# Designing a minibinder against a SinR family protein from Tistrella

Target sequence: MAVYLVTYELRAEGQSYDRLHKALASVAHAHALEDAWLIDLEASAEMVRGWLAQYMDDELDRLMVVEVKGDLAALNLGRGAEAWLQKRV

Starting binder sequence: SRLEELAAGMTAEELRRFDEVVKGLFERRLELMREEGASEDEIAQEEAQRDLFVYKMKRLLAQQ

Structure prediction before any mutation:
Amino acid sequence: MAVYLVTYELRAEGQSYDRLHKALASVAHAHALEDAWLIDLEASAEMVRGWLAQYMDDELDRLMVVEVKGDLAALNLGRGAEAWLQKRV
Amino acid sequence: SRLEELAAGMTAEELRRFDEVVKGLFERRLELMREEGASEDEIAQEEAQRDLFVYKMKRLLAQQ
């Protein structure tokens, strides 16, 4: 099990991306910034990328998945994300 | 496709694990959608996404 920072650029006009957001919300998560989520699951970063890419445009959208280790600093994260993160990192 | 590119970098065991993990995530997503009362159209769209993933993975795993 590992904590990931998932961040993206959503560039396909006309796509709502609601399904991407709801997929991220279906695991242990915190929506830390507008385009960045913290998630916790038993998968590699490559598997997380492969999973989330199912909800994204293969050509236009961008996605980066980075494992979060101990050296992290945050300011004014979204809805309880700081507390969420402190319990796991 | 992006899925085919990802599979090319995996061993057969890694690919089977990936298949298991993502199928589980789809099923958990669908379970939550049903519990939260998502519309029939939303559920059908997610089921179609899962089914497409399952179809592609059957082909990739068969190449092992």
């Amino acid at each position: 099990m590992a904590v990931y920072l998932v961040t993206y650029e959503l560039r396909a006009e006309g796509q709502s991306y609601d399904r991407l957001h709801k997929a991220l919300a279906s695991v242990a998560h915190a929506h830390a910034l507008e385009d960045a989520w913290l998630i916790d699951l038993e998968a590699s970063a490559e598997m997380v990328r492969g999973w989330l890419a199912q909800y994204m445009d293969d050509e236009l959208d961008r996605l980066m998945v980075v494992e979060v280790k101990g050296d992290l600093a945050a300011l004014n994260l979204g809805r309880g994300a700081e507390a969420w993160l402190q319990k796991r990192v | 496709s992006r899925l085919e590119e990802l599979a090319a970098g995996m061993t057969a065991e890694e690919l089977r694990r990936f298949d298991e993990v993502v199928k589980g995530l789809f099923e958990r997503r669908l379970e939550l959608m049903r519990e939260e009362g998502a519309s029939e159209d939303e559920i059908a769209q997610e089921e179609a996404q899962r089914d497409l993933f399952v179809y592609k993975m059957k082909r990739l795993l068969a190449q092992q």

All structures and effects on binding described here are computed predictions, presumably reasonable guesses but not measurements.

## Trial 1

Binder G9, in helix 1, and A38, in a loop, have no steady contact with the target. What's the likely effect of G9->K + A38->D?

Prediction: Likely a gain in binding. K9 forms a salt bridge with target E46, despite lying near the like-charged target R49, and D38 forms one with target K22. Either charge pair could explain the gain. Both replacements are carried forward into the parent sequence, the best design so far.

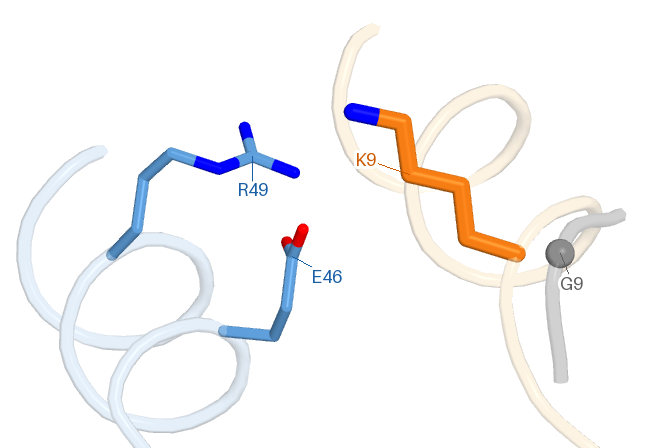
G9->K beside target E46 and R49, with the old residue gray, the new one orange and target residues blue. Each close-up shows one of several predicted models, with close polar atoms joined by dashes; the text follows the consensus of the predictions, so the two can differ.

## Trial 2

In binder helix 2, V21 only grazes target E42, A43 and M47, while R29 lies against target K22, A23 and S26. Does V21->L + R29->Q retain, exceed or fall short of the parent sequence's binding?

Prediction: Exceeds it by far. L21 settles against target M47, and Q29 touches target K22 and A23 and hydrogen-bonds to target Y55. Longer hydrophobic reach may help, as may removing a positive charge beside target K22. Both replacements join the parent sequence.

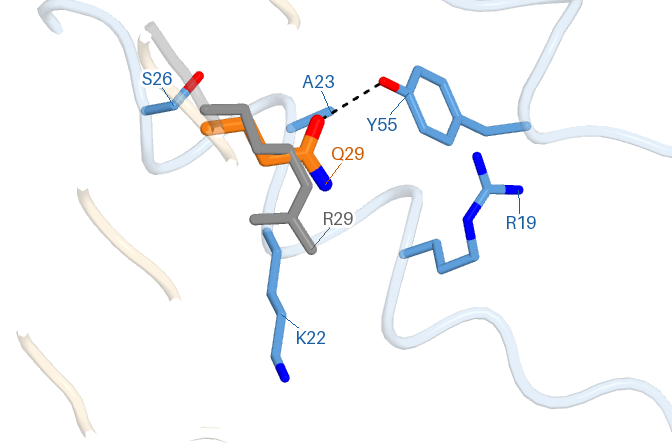
R29->Q among target R19, K22, A23, S26 and Y55.

## Trial 3

Binder D19, in helix 2, has no steady target contact, while L21 rests on target M47. Could D19->F + L21->V give the binder a tighter hold?

Prediction: No, a much looser hold. F19 finds no partner, V21 still reaches target M47, and binder K9 loses its salt bridge. A shorter side chain at 21 or an unpartnered aromatic ring at 19 could be responsible.

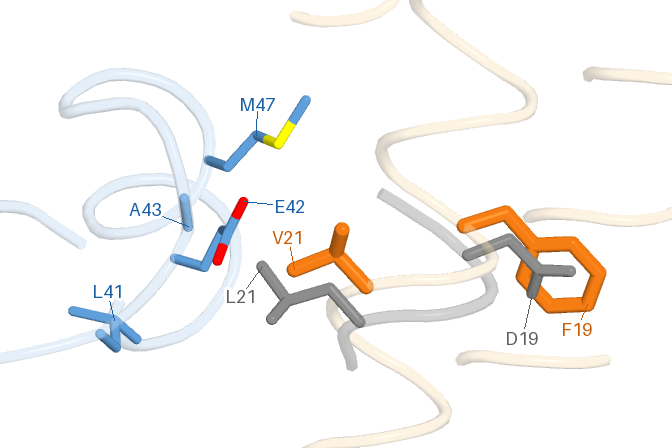
D19->F + L21->V, with target L41, E42, A43 and M47.

## Trial 4

Binder Q29 touches target K22, A23 and Y55, hydrogen-bonding to the tyrosine. What's the likely effect of Q29->T?

Prediction: Likely a large gain. T29 stays against target K22 and A23 but hydrogen-bonds to target S26 instead. Binder M33 now meets target R19, and binder E46 lies against target Y55. A compact polar residue probably lets its neighbors come closer. T29 enters the parent sequence.

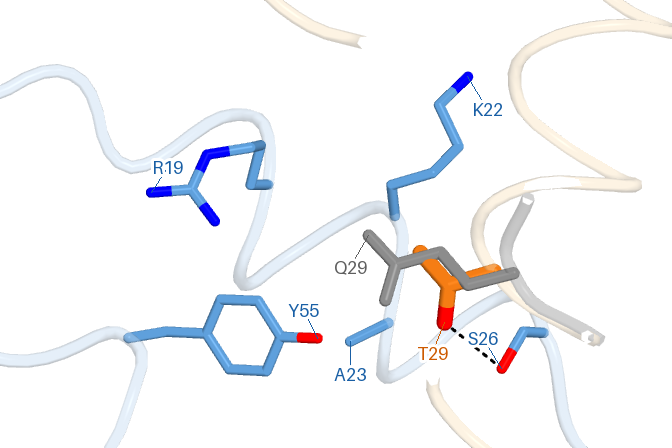
Q29->T among target R19, K22, A23, S26 and Y55.

## Trial 5

Binder E36, in helix 2, forms a salt bridge with target K22, and binder E42, in helix 3, sits near the like-charged target D18. Does E36->D + E42->A retain, exceed or fall short of the parent sequence's binding?

Prediction: Retains it. D36 keeps the bridge, and A42 just brushes target R19. The shorter acid seems adequate, and removing the like-charge pairing brings no evident benefit. Neither replacement is kept.

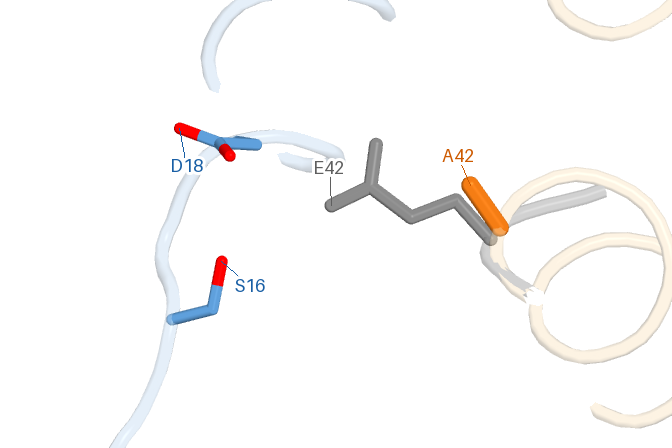
E42->A near target S16 and D18.

## Trial 6

Binder T29 contacts target K22, A23 and S26, while binder E42 lies near target D18. Could T29->Y + E42->Q tighten the hold?

Prediction: No, a looser hold. Y29 touches target R19, K22 and A23, and Q42 has no steady partner. The hydrogen bonds from binder positions 28 and 29 to target S26 disappear, and binder M33 and Q45 leave target R19. The bulky ring may crowd this patch.

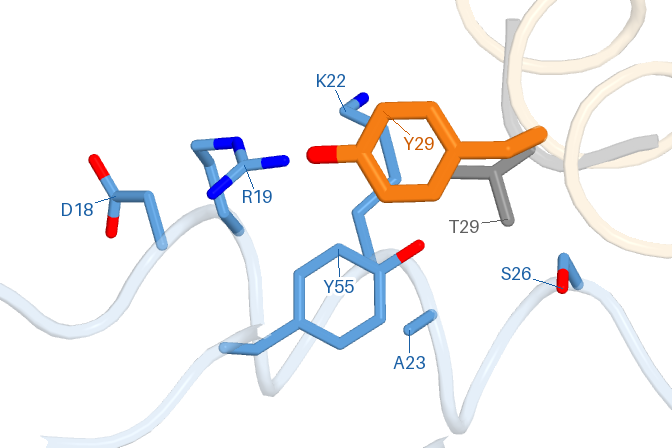
T29->Y among target R19, K22, A23, S26 and Y55.

## Trial 7

Binder F18, in helix 2, covers target M47 and G50, and Q45, in helix 3, leans on target R19. What's the likely effect of F18->M + Q45->E?

Prediction: Likely a loss in binding. M18 keeps the same partners and E45 adds a salt bridge to target R19, so local contacts do not explain the loss. Farther off, binder R2 and K9 lose their bridges to target D58 and E46, perhaps because helix 1 shifts.

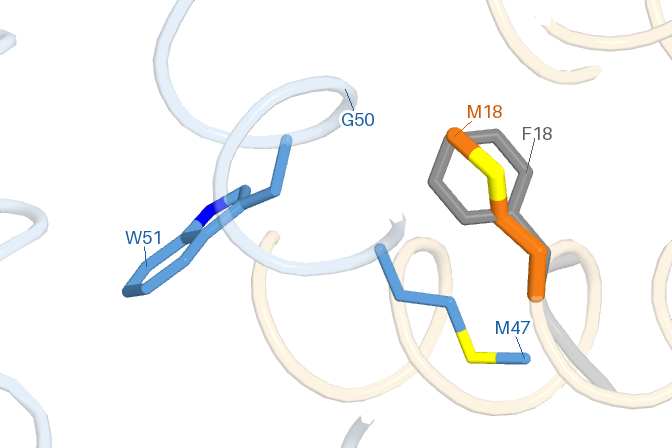
F18->M beside target M47, G50 and W51.

## Trial 8

The ring of binder F18 lies across target M47 and G50. Does F18->D retain, exceed or fall short of the parent sequence's binding?

Prediction: Falls far short of it. D18 touches target M47 but not G50, and binder R2 lets go of target D58. A short, charged side chain probably covers this nonpolar patch poorly and pays a price for shedding water.

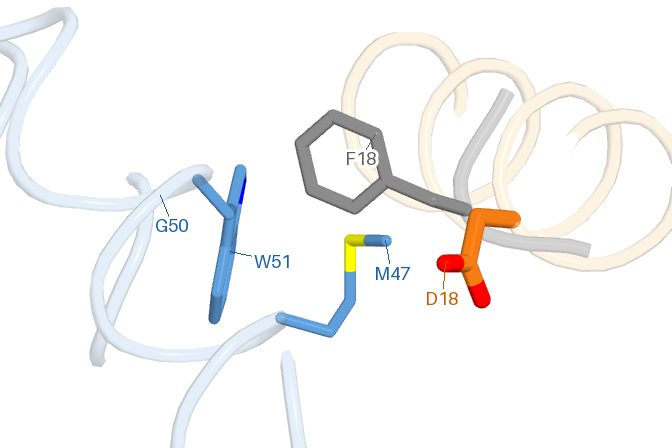
F18->D beside target M47, G50 and W51.

## Trial 9

Could F18->V, a smaller hydrophobic residue where the binder meets target M47 and G50, give a tighter hold?

Prediction: No, a looser hold. V18 reaches only target M47. The loss is milder than with aspartate, suggesting that nonpolar character helps but size also matters. Glycine has no side chain, so target G50 offers a surface that a broad ring may cover better.

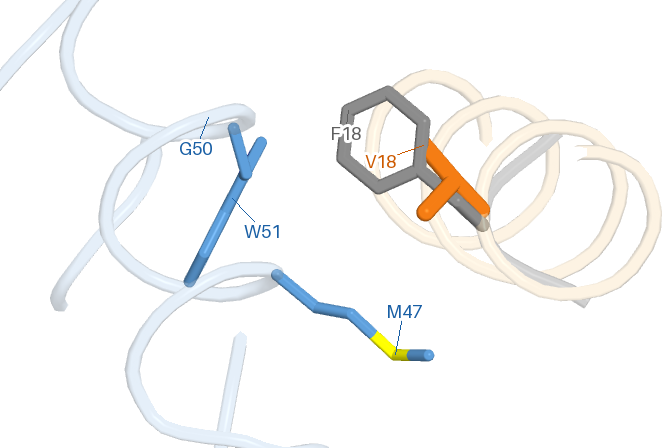
F18->V beside target M47, G50 and W51.

## Trial 10

Binder E36 pairs with the positive charge of target K22. What's the likely effect of E36->G?

Prediction: Likely a loss in binding. G36 makes no steady contact, and binder L32 slips off target K22. Binder E42 picks up a bridge to that lysine, apparently without compensating. Beyond the missing charge, glycine may loosen the end of helix 2.

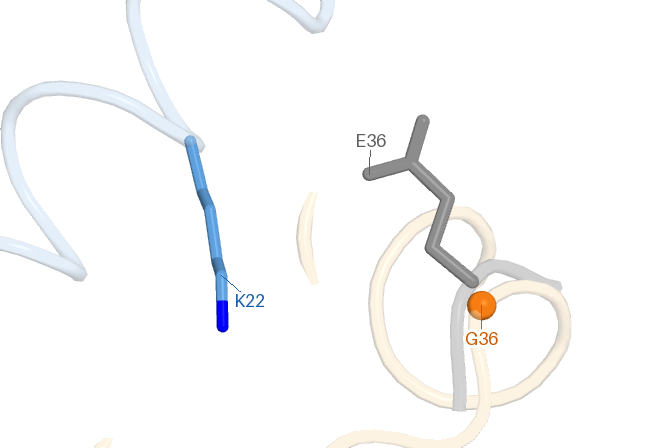
E36->G near target K22.

## Trial 11

In binder helix 2, F18 contacts target M47 and G50, and L32 contacts target K22, A25 and S26. Does F18->E + L32->T retain, exceed or fall short of the parent sequence's binding?

Prediction: Falls far short of it. The binder cannot be placed reliably on the target, so its contacts are unknown. A penalty for charge at 18 would fit the aspartate result, though T32 may contribute.

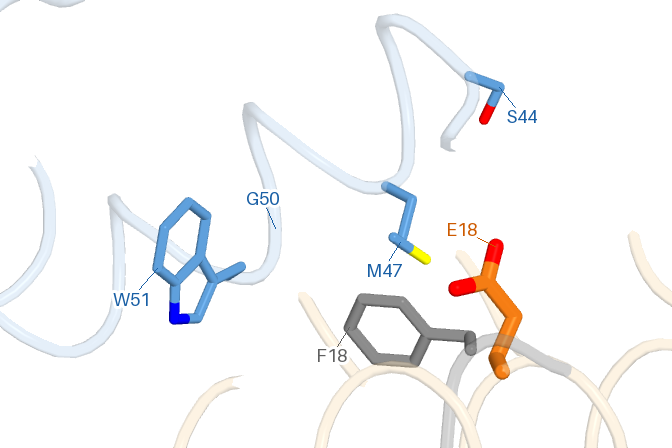
F18->E with target S44, M47, G50 and W51.

## Trial 12

In binder helix 2, E14 skims target M47, while L21 sits against it. Could E14->M + L21->P tighten the hold?

Prediction: No, a much looser hold. No trustworthy bound arrangement emerges. Proline lacks the backbone hydrogen that a helix needs for bonding and plausibly distorts helix 2, although its effect is not separated from that of M14.

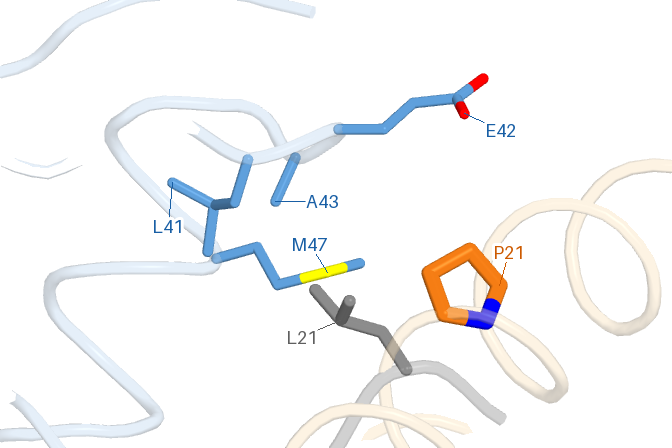
L21->P with target L41, E42, A43 and M47.

## Trial 13

Binder K9 bridges to target E46. The binder's own E46, in helix 3, bridges to target R19 and hydrogen-bonds to target Y55. What's the likely effect of K9->N + E46->W?

Prediction: Likely a large loss. N9 hardly reaches target E46, and W46 lies against target R19, A23 and Y55 without the former polar bonds. Added bulk seems a poor substitute for paired charges, but either replacement could dominate.

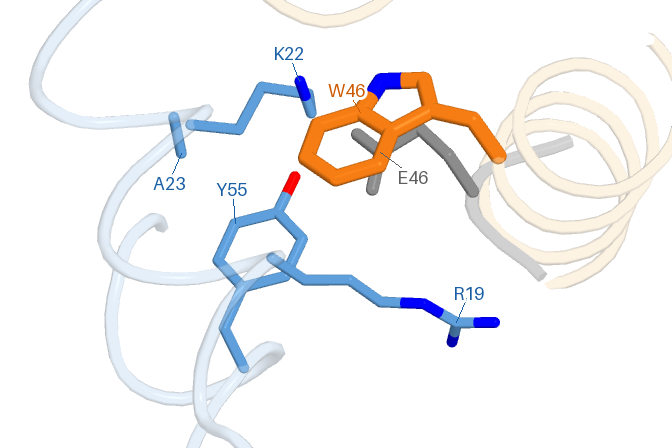
Binder E46->W among target R19, K22, A23 and Y55.

## Trial 14

Binder V22, in helix 2, rests on target W51, and binder E42 is near target D18. Does V22->T + E42->S retain, exceed or fall short of the parent sequence's binding?

Prediction: Retains it. T22 still meets target W51, probably because threonine resembles valine in shape, and S42 only grazes target R19. The parent sequence is unchanged.

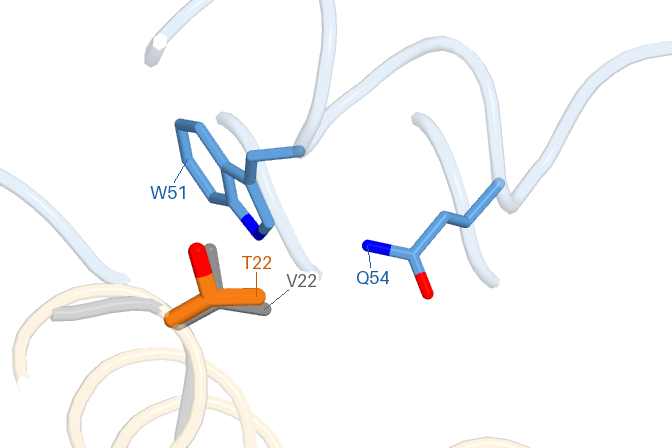
V22->T beside target W51 and Q54.

## Trial 15

In binder helix 2, R17 brushes target M47, while T29 touches target K22 and A23 and hydrogen-bonds to target S26. Could R17->N + T29->Y give a tighter hold?

Prediction: No, a much looser hold. N17 remains marginal. Y29 again reaches target R19 as binder M33 leaves it, and the hydrogen bonds to target S26 vanish. Crowding is again plausible, but the contacts do not explain why the loss exceeds that in trial 6.

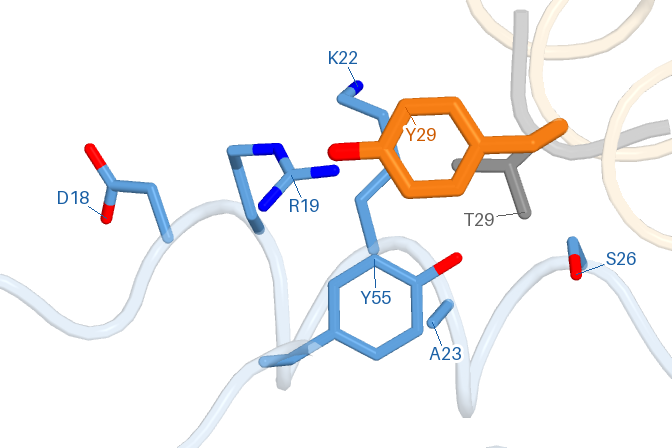
T29->Y among target R19, K22, A23, S26 and Y55.

## Trial 16

Binder R2, in helix 1, holds target D58 through a salt bridge and a hydrogen bond to its backbone. Binder L32 lies along target K22, A25 and S26. What's the likely effect of R2->F + L32->R?

Prediction: Likely a loss in binding. F2 moves to target R49, G50 and A53. R32 keeps leucine's partners and hydrogen-bonds to the backbone of target A25, but binder T29 loses its bond to target S26. The lost polar interactions probably outweigh the new contacts.

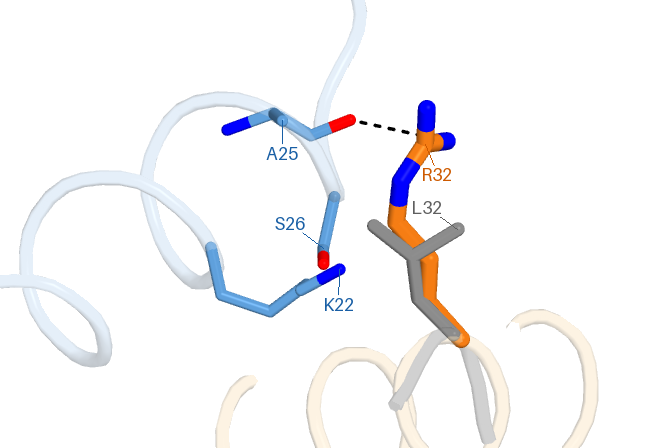
L32->R beside target K22, A25 and S26.

## Trial 17

Binder E36 forms a salt bridge with target K22. Does E36->N retain, exceed or fall short of the parent sequence's binding?

Prediction: Falls short of it. N36 has no steady partner, binder L32 leaves target K22, and binder R2 loses its bridge to target D58. Since similarly sized aspartate is tolerated in trial 5, negative charge appears to matter more than length here.

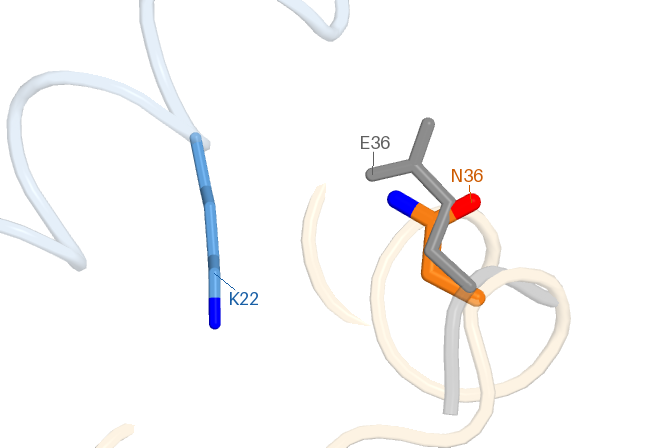
E36->N near target K22.

## What this target wants from a binder

The best design comes from trial 4. It carries G9->K + V21->L + R29->T + A38->D and is predicted to bind far better than the start, with a confidently modelled interface.

Final binder sequence: SRLEELAAKMTAEELRRFDELVKGLFERTLELMREEGDSEDEIAQEEAQRDLFVYKMKRLLAQQ

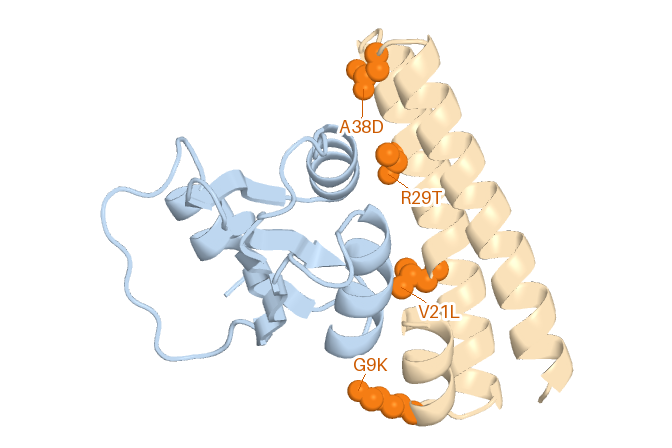
The final complex, with the target pale blue, the binder pale orange and side chains that differ from the start as orange spheres.

The predictions favor a hydrophobic face on binder helix 2: a large nonpolar residue such as F18 over target M47 and G50, L21 against target M47, and V22 (or threonine) with the untested L25 on target W51. Farther along, they favor small, polar T29 beside target A23 and S26.

Around that face, they favor complementary charges, most clearly an acid at binder position 36 for target K22. Binder D38 with target K22, binder E46 with target R19, binder K9 with target E46 and binder R2 with target D58 fit the pattern, though each is tested only alongside another replacement. Binder position 42 appears tolerant of small residues.

The predictions argue against small or acidic residues at binder position 18 and neutral ones at 36. On the less direct evidence of paired replacements, they also discourage a bulky ring at 29 or 46 and proline within helix 2.